# Side-chain edits in a minibinder against a ribosome hibernation-promoting factor

The surface covered by the binder was a largely helical face of a gammaproteobacterial ribosome hibernation-promoting factor (HPF/YfiA family), formed by two helical stretches and an adjoining loop. An 87-residue minibinder met it mainly through its second and fourth helices. All structures and binding outcomes described here were computed rather than measured.

Target sequence: MQIDIQTRGITLTEELRAHVVRRLQFALSRFQNQTLLITVCLSDVSGNRGEDHRCYLKIRAEGCPDVSIEDTEADLYVAINRAVERAGRMLERQWQRIHNHLNSPFQ

Starting binder sequence: NEDEEIEALEEEIESGPATAEDLDLLRFGMRNARHMTGQILRMAKSERIKRRARRVLAHMERAQKKGKLEFLIALAQRLVELENEAQ

Here is the predicted structure of the unmutated complex.
């Protein structure tokens, strides 16, 4: 599992990095035997409407379509947690489709 | 023993109650843990590995009820290690 974390308008502290890495490891633990390339982009997108923080995730897994998730929330950690969970569920659905396709009669 | 190791790990890890934003991640992570434990029970040849996987999952179920996300994350890594040993 290779994780690349980029930030825009946010300081990437060791605490924030660890938070992101731990949640990704937790959500994607059942896919550990696959090569996963994960790009995380954390952005401060606040404007006149108050605080807004965006978490963008892209997961590349061998043999699967890419997973891309975006979540925007007032709290950065909320955006991260929701994006990670959604990405994990999407990867799970793609995995299930591949297994069902291989096991199903052709049609 | 495995229970004593897990209990020591729980005391080492600072894990306050999960917040509302963690709940969906907790539920998804527990689904992964149950799946991984099921895989270990199907493929492991060692009864010791099977018992350890069941103990780790039991602790995870209790930690989920307490909302201890950081402890759950650590226990999930223990399941990953057991799955690798089972192969």
């Amino acid at each position: 599992m290779q994780i690349d974390i980029q930030t825009r308008g946010i300081t990437l502290t060791e605490e924030l990095r660890a938070h992101v890495v731990r949640r990704l490891q937790f959500a994607l633990s059942r896919f550990q035997n696959q090569t996963l390339l994960i790009t995380v982009c954390l952005s401060d997108v606040s404007g006149n409407r108050g605080e807004d923080h965006r978490c963008y995730l892209k997961i590349r897994a061998e043999g699967c379509p890419d997973v891309s998730i975006e979540d925007t929330e007032a709290d950065l950690y909320v955006a991260i947690n929701r994006a990670v969970e959604r990405a994990g569920r999407m990867l799970e659905r793609q995995w299930q489709r591949i297994h069902n396709h291989l096991n199903s009669p052709f049609q | 023993n495995e229970d004593e190791e897990i209990e020591a790990l729980e005391e080492e890890i600072e894990s306050g109650p999960a917040t509302a934003e963690d709940l969906d991640l907790l539920r998804f992570g527990m689904r992964n843990a149950r799946h991984m434990t099921g895989q270990i029970l199907r493929m492991a040849k060692s009864e010791r590995i099977k018992r350890r996987a069941r103990r780790v999952l039991a602790h995870m179920e209790r930690a989920q009820k307490k909302g201890k996300l950081e402890f759950l994350i650590a226990l999930a890594q223990r399941l990953v290690e057991l799955e690798n040993e089972a192969q």

Each step was compared with the parent sequence, meaning the best design up to that point. Edits always refer to binder residues.

## Step 1: D22N

The predicted consequence of D22N was greatly weakened binding. In helix 2, D22 had hydrogen-bonded to target N81, whereas the asparagine found no lasting partner. The binder shifted, and its D24 and L25 lost contact with target E85. Since asparagine can also form hydrogen bonds, the missing negative charge may have mattered on this arginine-rich face. The edit was discarded.

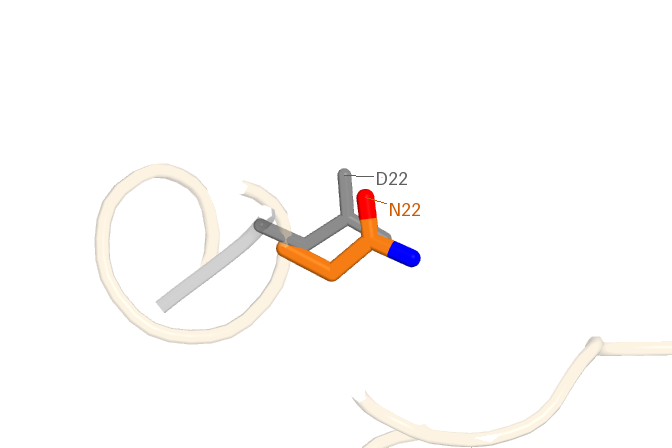
D22N, with no target residue near enough to draw; close-ups show the old side chain in gray, the new one in orange and target residues in blue. Only one of the repeated predictions is pictured each time, with dashes for its possible hydrogen bonds; some don't hold up in repeat predictions, and the text doesn't count them.

## Step 2: I73V

I73V was expected to leave binding about unchanged. In helix 4, the isoleucine had rested against target R22 and F26, and the smaller valine lay against target Q25 and F26. Binder E70 lost its salt bridge to target R23 while binder D22 gained one, so the changes may have offset each other. The parent sequence was retained.

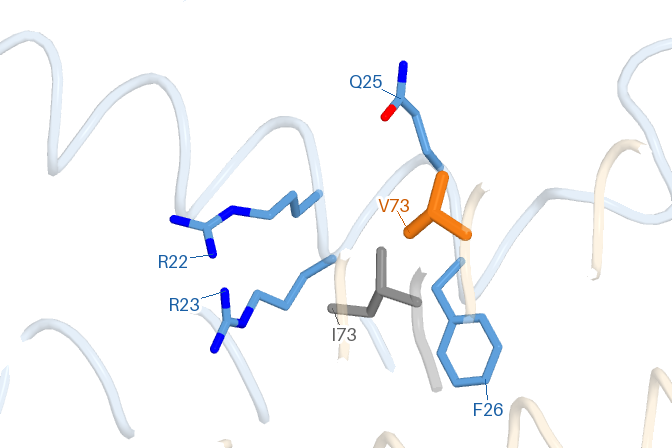
I73V beside target R22, R23, Q25 and F26.

## Step 3: E70R

Carrying E70R, the modelled complex appeared far less stable than that of the parent sequence. The helix 4 glutamate had formed salt bridges with target R22 and R23, and the variant could not be placed reliably on the target. Reversing the charge presumably turned attraction into repulsion. The edit was dropped.

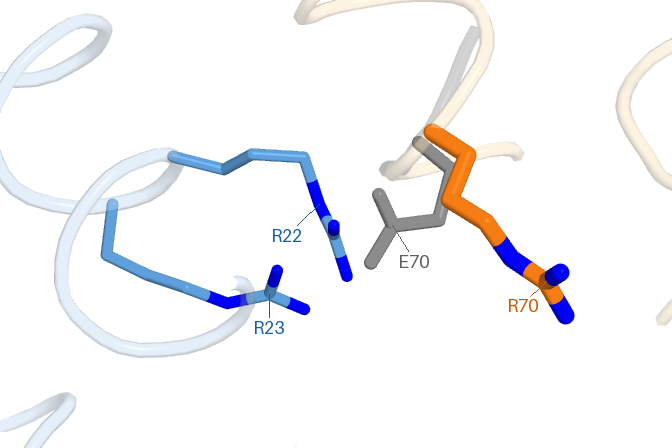
E70R with target R22 and R23.

## Step 4: F28H

Against the target, F28H made for a much worse predicted binder and was set aside. F28, in helix 2, had lain over target A27, G88 and R89, where the small alanine and glycine leave room for a large hydrophobic group. Histidine yielded no dependable binding arrangement, suggesting that a smaller, more polar ring was a poor substitute.

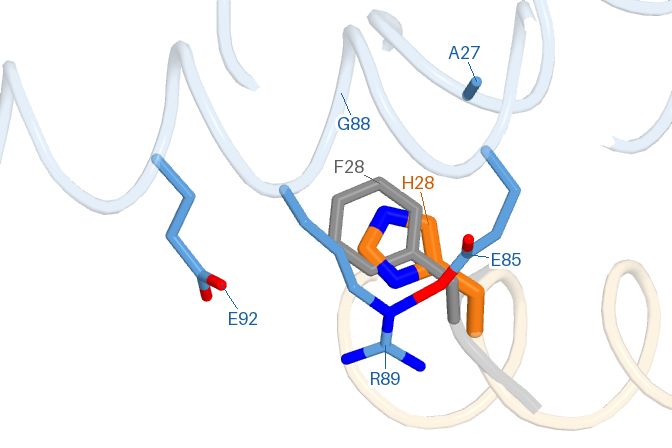
F28H with target A27, E85, G88, R89 and E92.

## Step 5: H35A

H35A resulted in weaker predicted binding. The helix 2 histidine had leaned against R30 in the target's loop, which alanine only grazed. Binder E21 also came close to the similarly charged target D75. Position 35 seemed to need enough bulk to reach the loop, and the histidine was kept.

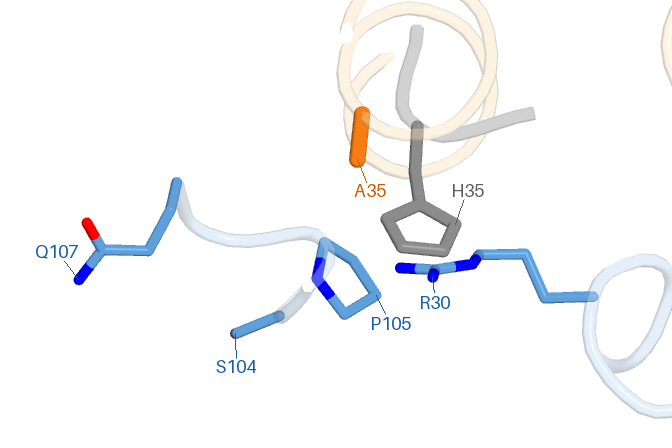
H35A with target R30, S104, P105 and Q107.

## Step 6: F28E

F28E was predicted to weaken binding severely and was not adopted. The phenylalanine's contacts with target A27, G88 and R89 gave way to an uncertain placement of the whole binder. Although glutamate might in principle pair with target R89, it would put a charge on a nonpolar patch flanked by the target's acidic E85 and E92.

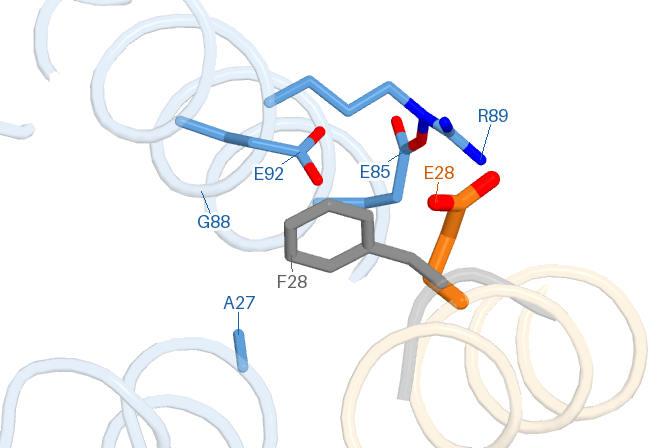
F28E with target A27, E85, G88, R89 and E92.

## Step 7: F28I+R31A

With F28I+R31A, the computed complex appeared less stable than that of the parent sequence. The binder adopted a different orientation, in which I28 touched target I69 and R86 instead of the patch around A27 and G88. In helix 2, R31 had formed a salt bridge with target E92 while sitting near the positive target R89; alanine made no persistent contact. The effects of the two edits could not be separated, and neither was kept.

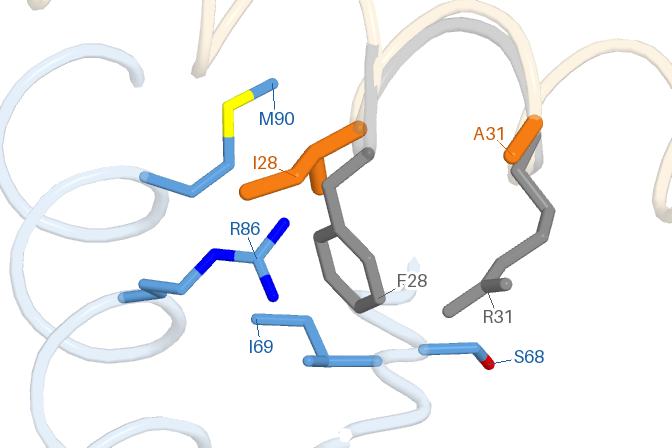
F28I+R31A with target S68, I69, R86 and M90.

## Step 8: L25Q+N32Y

L25Q+N32Y, both in helix 2, made for a far worse predicted binder. L25 had nestled among target R23, F26 and E85, but in the shifted complex the glutamine hydrogen-bonded to the backbone of target H19. Binder N32 had touched target R30 and hydrogen-bonded to the backbone of target A27; tyrosine lay against target F26 and A27 without that bond. Either the lost hydrophobic contact or the lost hydrogen bond could have contributed, and both edits were discarded.

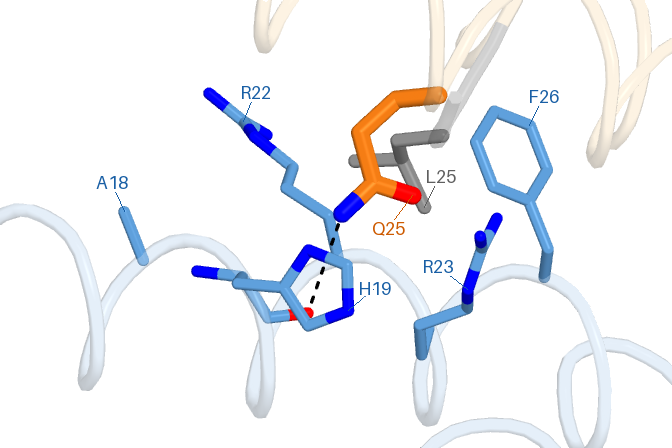
L25Q with target A18, H19, R22, R23 and F26.

## Step 9: L72I+I73L

The computed consequence of L72I+I73L was sharply weakened binding. Both helix 4 residues had contacted target F26, with I73 also reaching target R22, and the variant settled into no reliable arrangement. The swap preserved size and hydrophobicity, which pointed to side-chain shape, though not to either position in particular. The parent sequence stood.

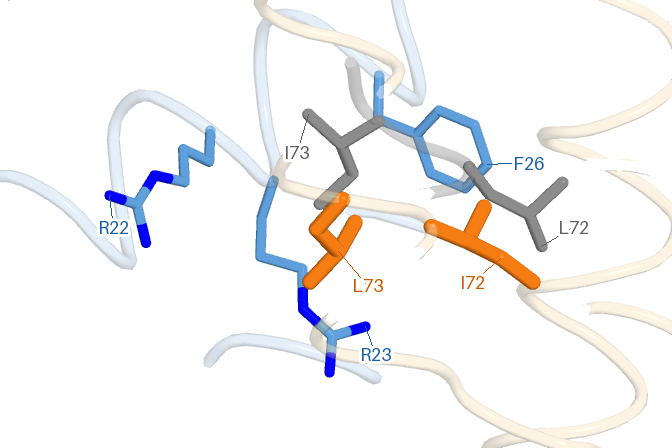
L72I+I73L with target R22, R23 and F26.

## Step 10: F28D

F28D was expected to weaken binding greatly and was rejected. As with histidine and glutamate, the variant had no trustworthy placement. A short, charged aspartate probably could not replace the broad nonpolar surface that phenylalanine had offered to target A27, G88 and R89.

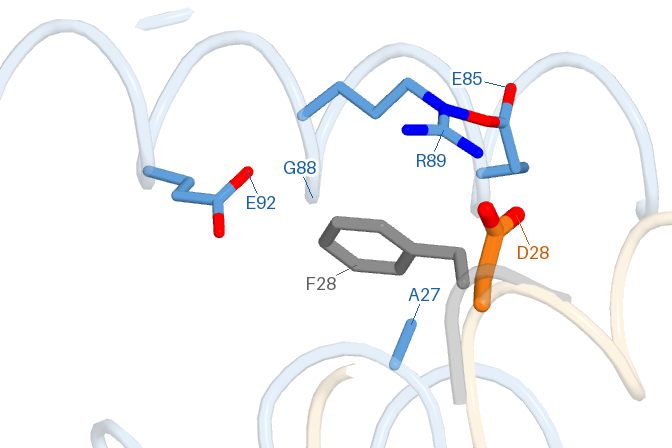
F28D with target A27, E85, G88, R89 and E92.

## Step 11: H35F+R48K

Carrying H35F+R48K, the modelled complex appeared more stable than that of the parent sequence. Phenylalanine lay against target R30, as histidine had, and its larger ring may have covered the arginine better, consistent with the loss seen for alanine. Position 48, in helix 3, had no lasting target contact as arginine or lysine. H35F was therefore the more plausible contributor, although it was not tested alone. Both edits were carried forward.

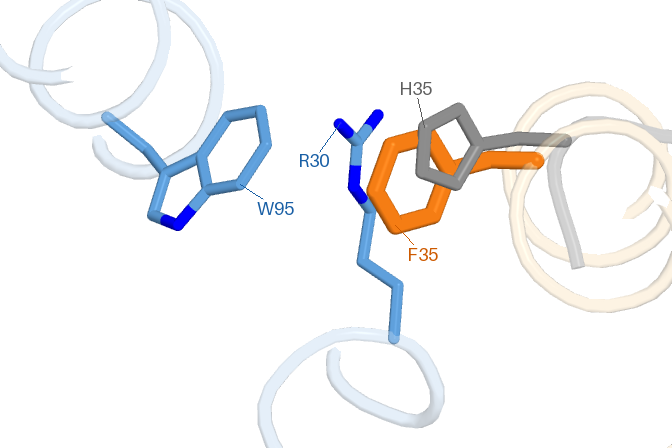
H35F with target R30 and W95.

## Step 12: E83W

Against the target, E83W made for a better predicted binder. In the parent sequence, this helix 4 glutamate had only brushed target N33, whereas tryptophan rested against target R30 and Q32. A broad indole ring can cover the flat ends of arginine and glutamine side chains, which may explain the gain. E83W joined the parent sequence.

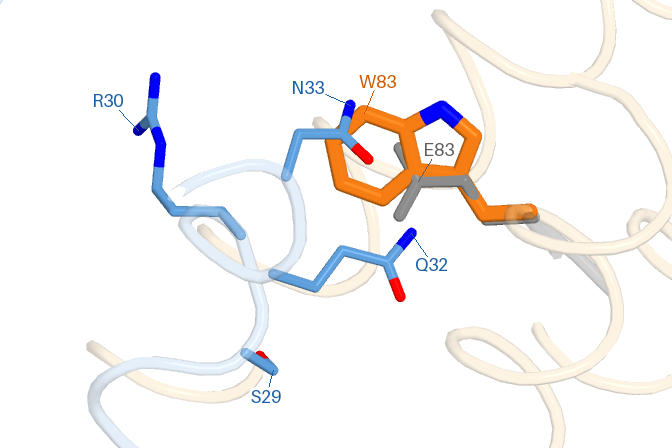
E83W with target S29, R30, Q32 and N33.

## Step 13: E70Q

E70Q resulted in much weaker predicted binding and was not retained. The glutamate had still been paired with target R22 and R23, and its neutral counterpart left the binder's position unresolved. Because glutamine is nearly the same size, this result and E70R together suggested that the negative charge itself was needed.

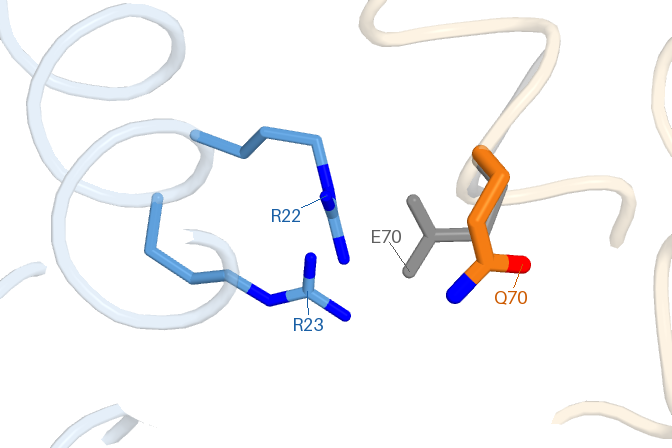
E70Q with target R22 and R23.

## Step 14: I73L

I73L alone was predicted to weaken binding substantially. Isoleucine had contacted target R22, R23 and F26, and leucine no longer reached R23. Binder N32 also lost a hydrogen bond to the backbone of target F26, and binder L69 lost contact with that residue. Given the tolerance of valine, the position may have preferred branching close to the backbone. This edit might also account for step 9, although the parent sequence differed. Isoleucine was kept.

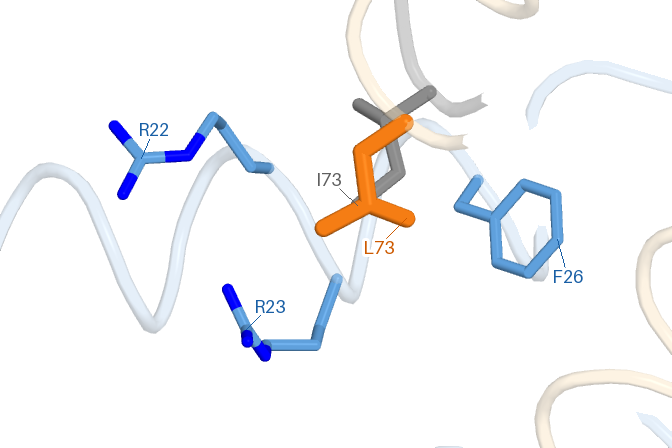
I73L with target R22, R23 and F26.

## Step 15: F28M

With F28M, the computed complex appeared about as stable as that of the parent sequence. Methionine preserved the contacts with target A27, G88 and R89, and touched target E85 rather than E92. A long hydrophobic side chain thus seemed sufficient without an aromatic ring. As it offered no clear gain, the edit was not carried forward.

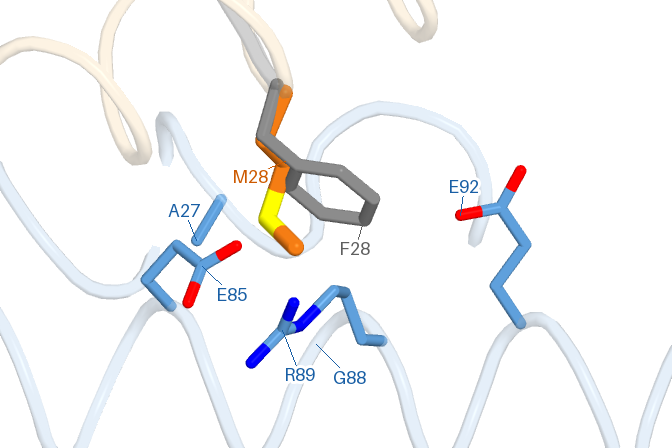
F28M with target A27, E85, G88, R89 and E92.

## Step 16: Q77D

Q77D made for a better predicted binder and was adopted. The helix 4 glutamine had only skimmed target Q25, whereas aspartate formed salt bridges with target R22 and R23. The binder shifted, and its E21 left target V78 to pair with target R82 and R86. The gain probably reflected better charge matching across the interface as well as the new local contacts.

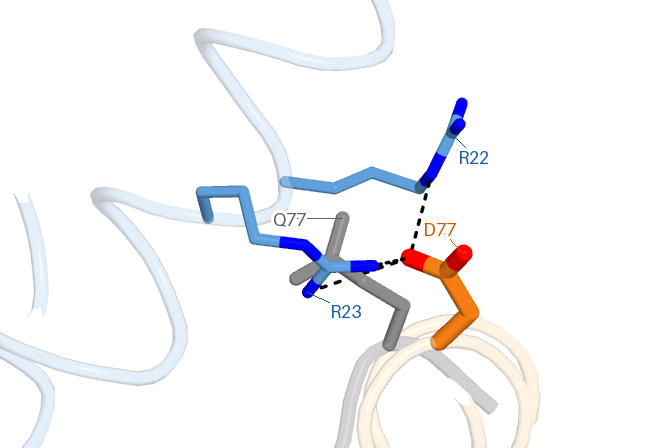
Q77D with target R22 and R23.

## The resulting design

The best design combined H35F+R48K+Q77D+E83W. It was predicted to bind far better than the starting binder, with a confidently modelled interface.

Final binder sequence: NEDEEIEALEEEIESGPATAEDLDLLRFGMRNARFMTGQILRMAKSEKIKRRARRVLAHMERAQKKGKLEFLIALADRLVELWNEAQ

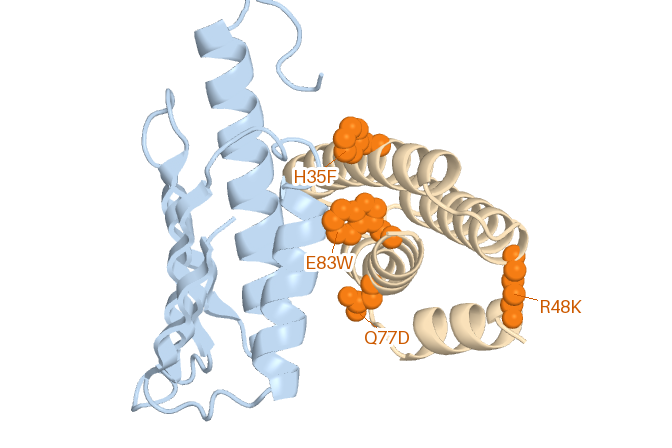
The whole final complex, with the target in pale blue, the binder in pale orange and side chains that differ from the start as orange spheres.

## What the predictions favor on this target

The predictions favored acidic side chains facing the target's arginines. In the final model, binder D77 paired with target R22 and R23, while binder E70, their earlier partner, had moved to target V78 and N81. Binder E21, D22 and D24 together engaged target R82, R86, R89 and R93, and binder R31 paired with target E92.

They also favored well-fitted hydrophobic groups. Binder position 28 suited phenylalanine or methionine over target A27 and G88, and position 73 suited isoleucine or valine. Binder A33, M36, M60, A76 and V80 surrounded target F26. Binder L25 and N32 stayed at the interface, the latter hydrogen-bonding to the backbone of target A27, but were only edited together. Near the target's R30 loop, the favored designs had large aromatic residues at binder positions 35 and 83, although W83 was not among the contacts after the final shift.

The predictions argued against removing the negative charge at binder position 22 or 70, placing a polar or charged residue at 28, shrinking 35 to alanine, and treating leucine as interchangeable with isoleucine at 73.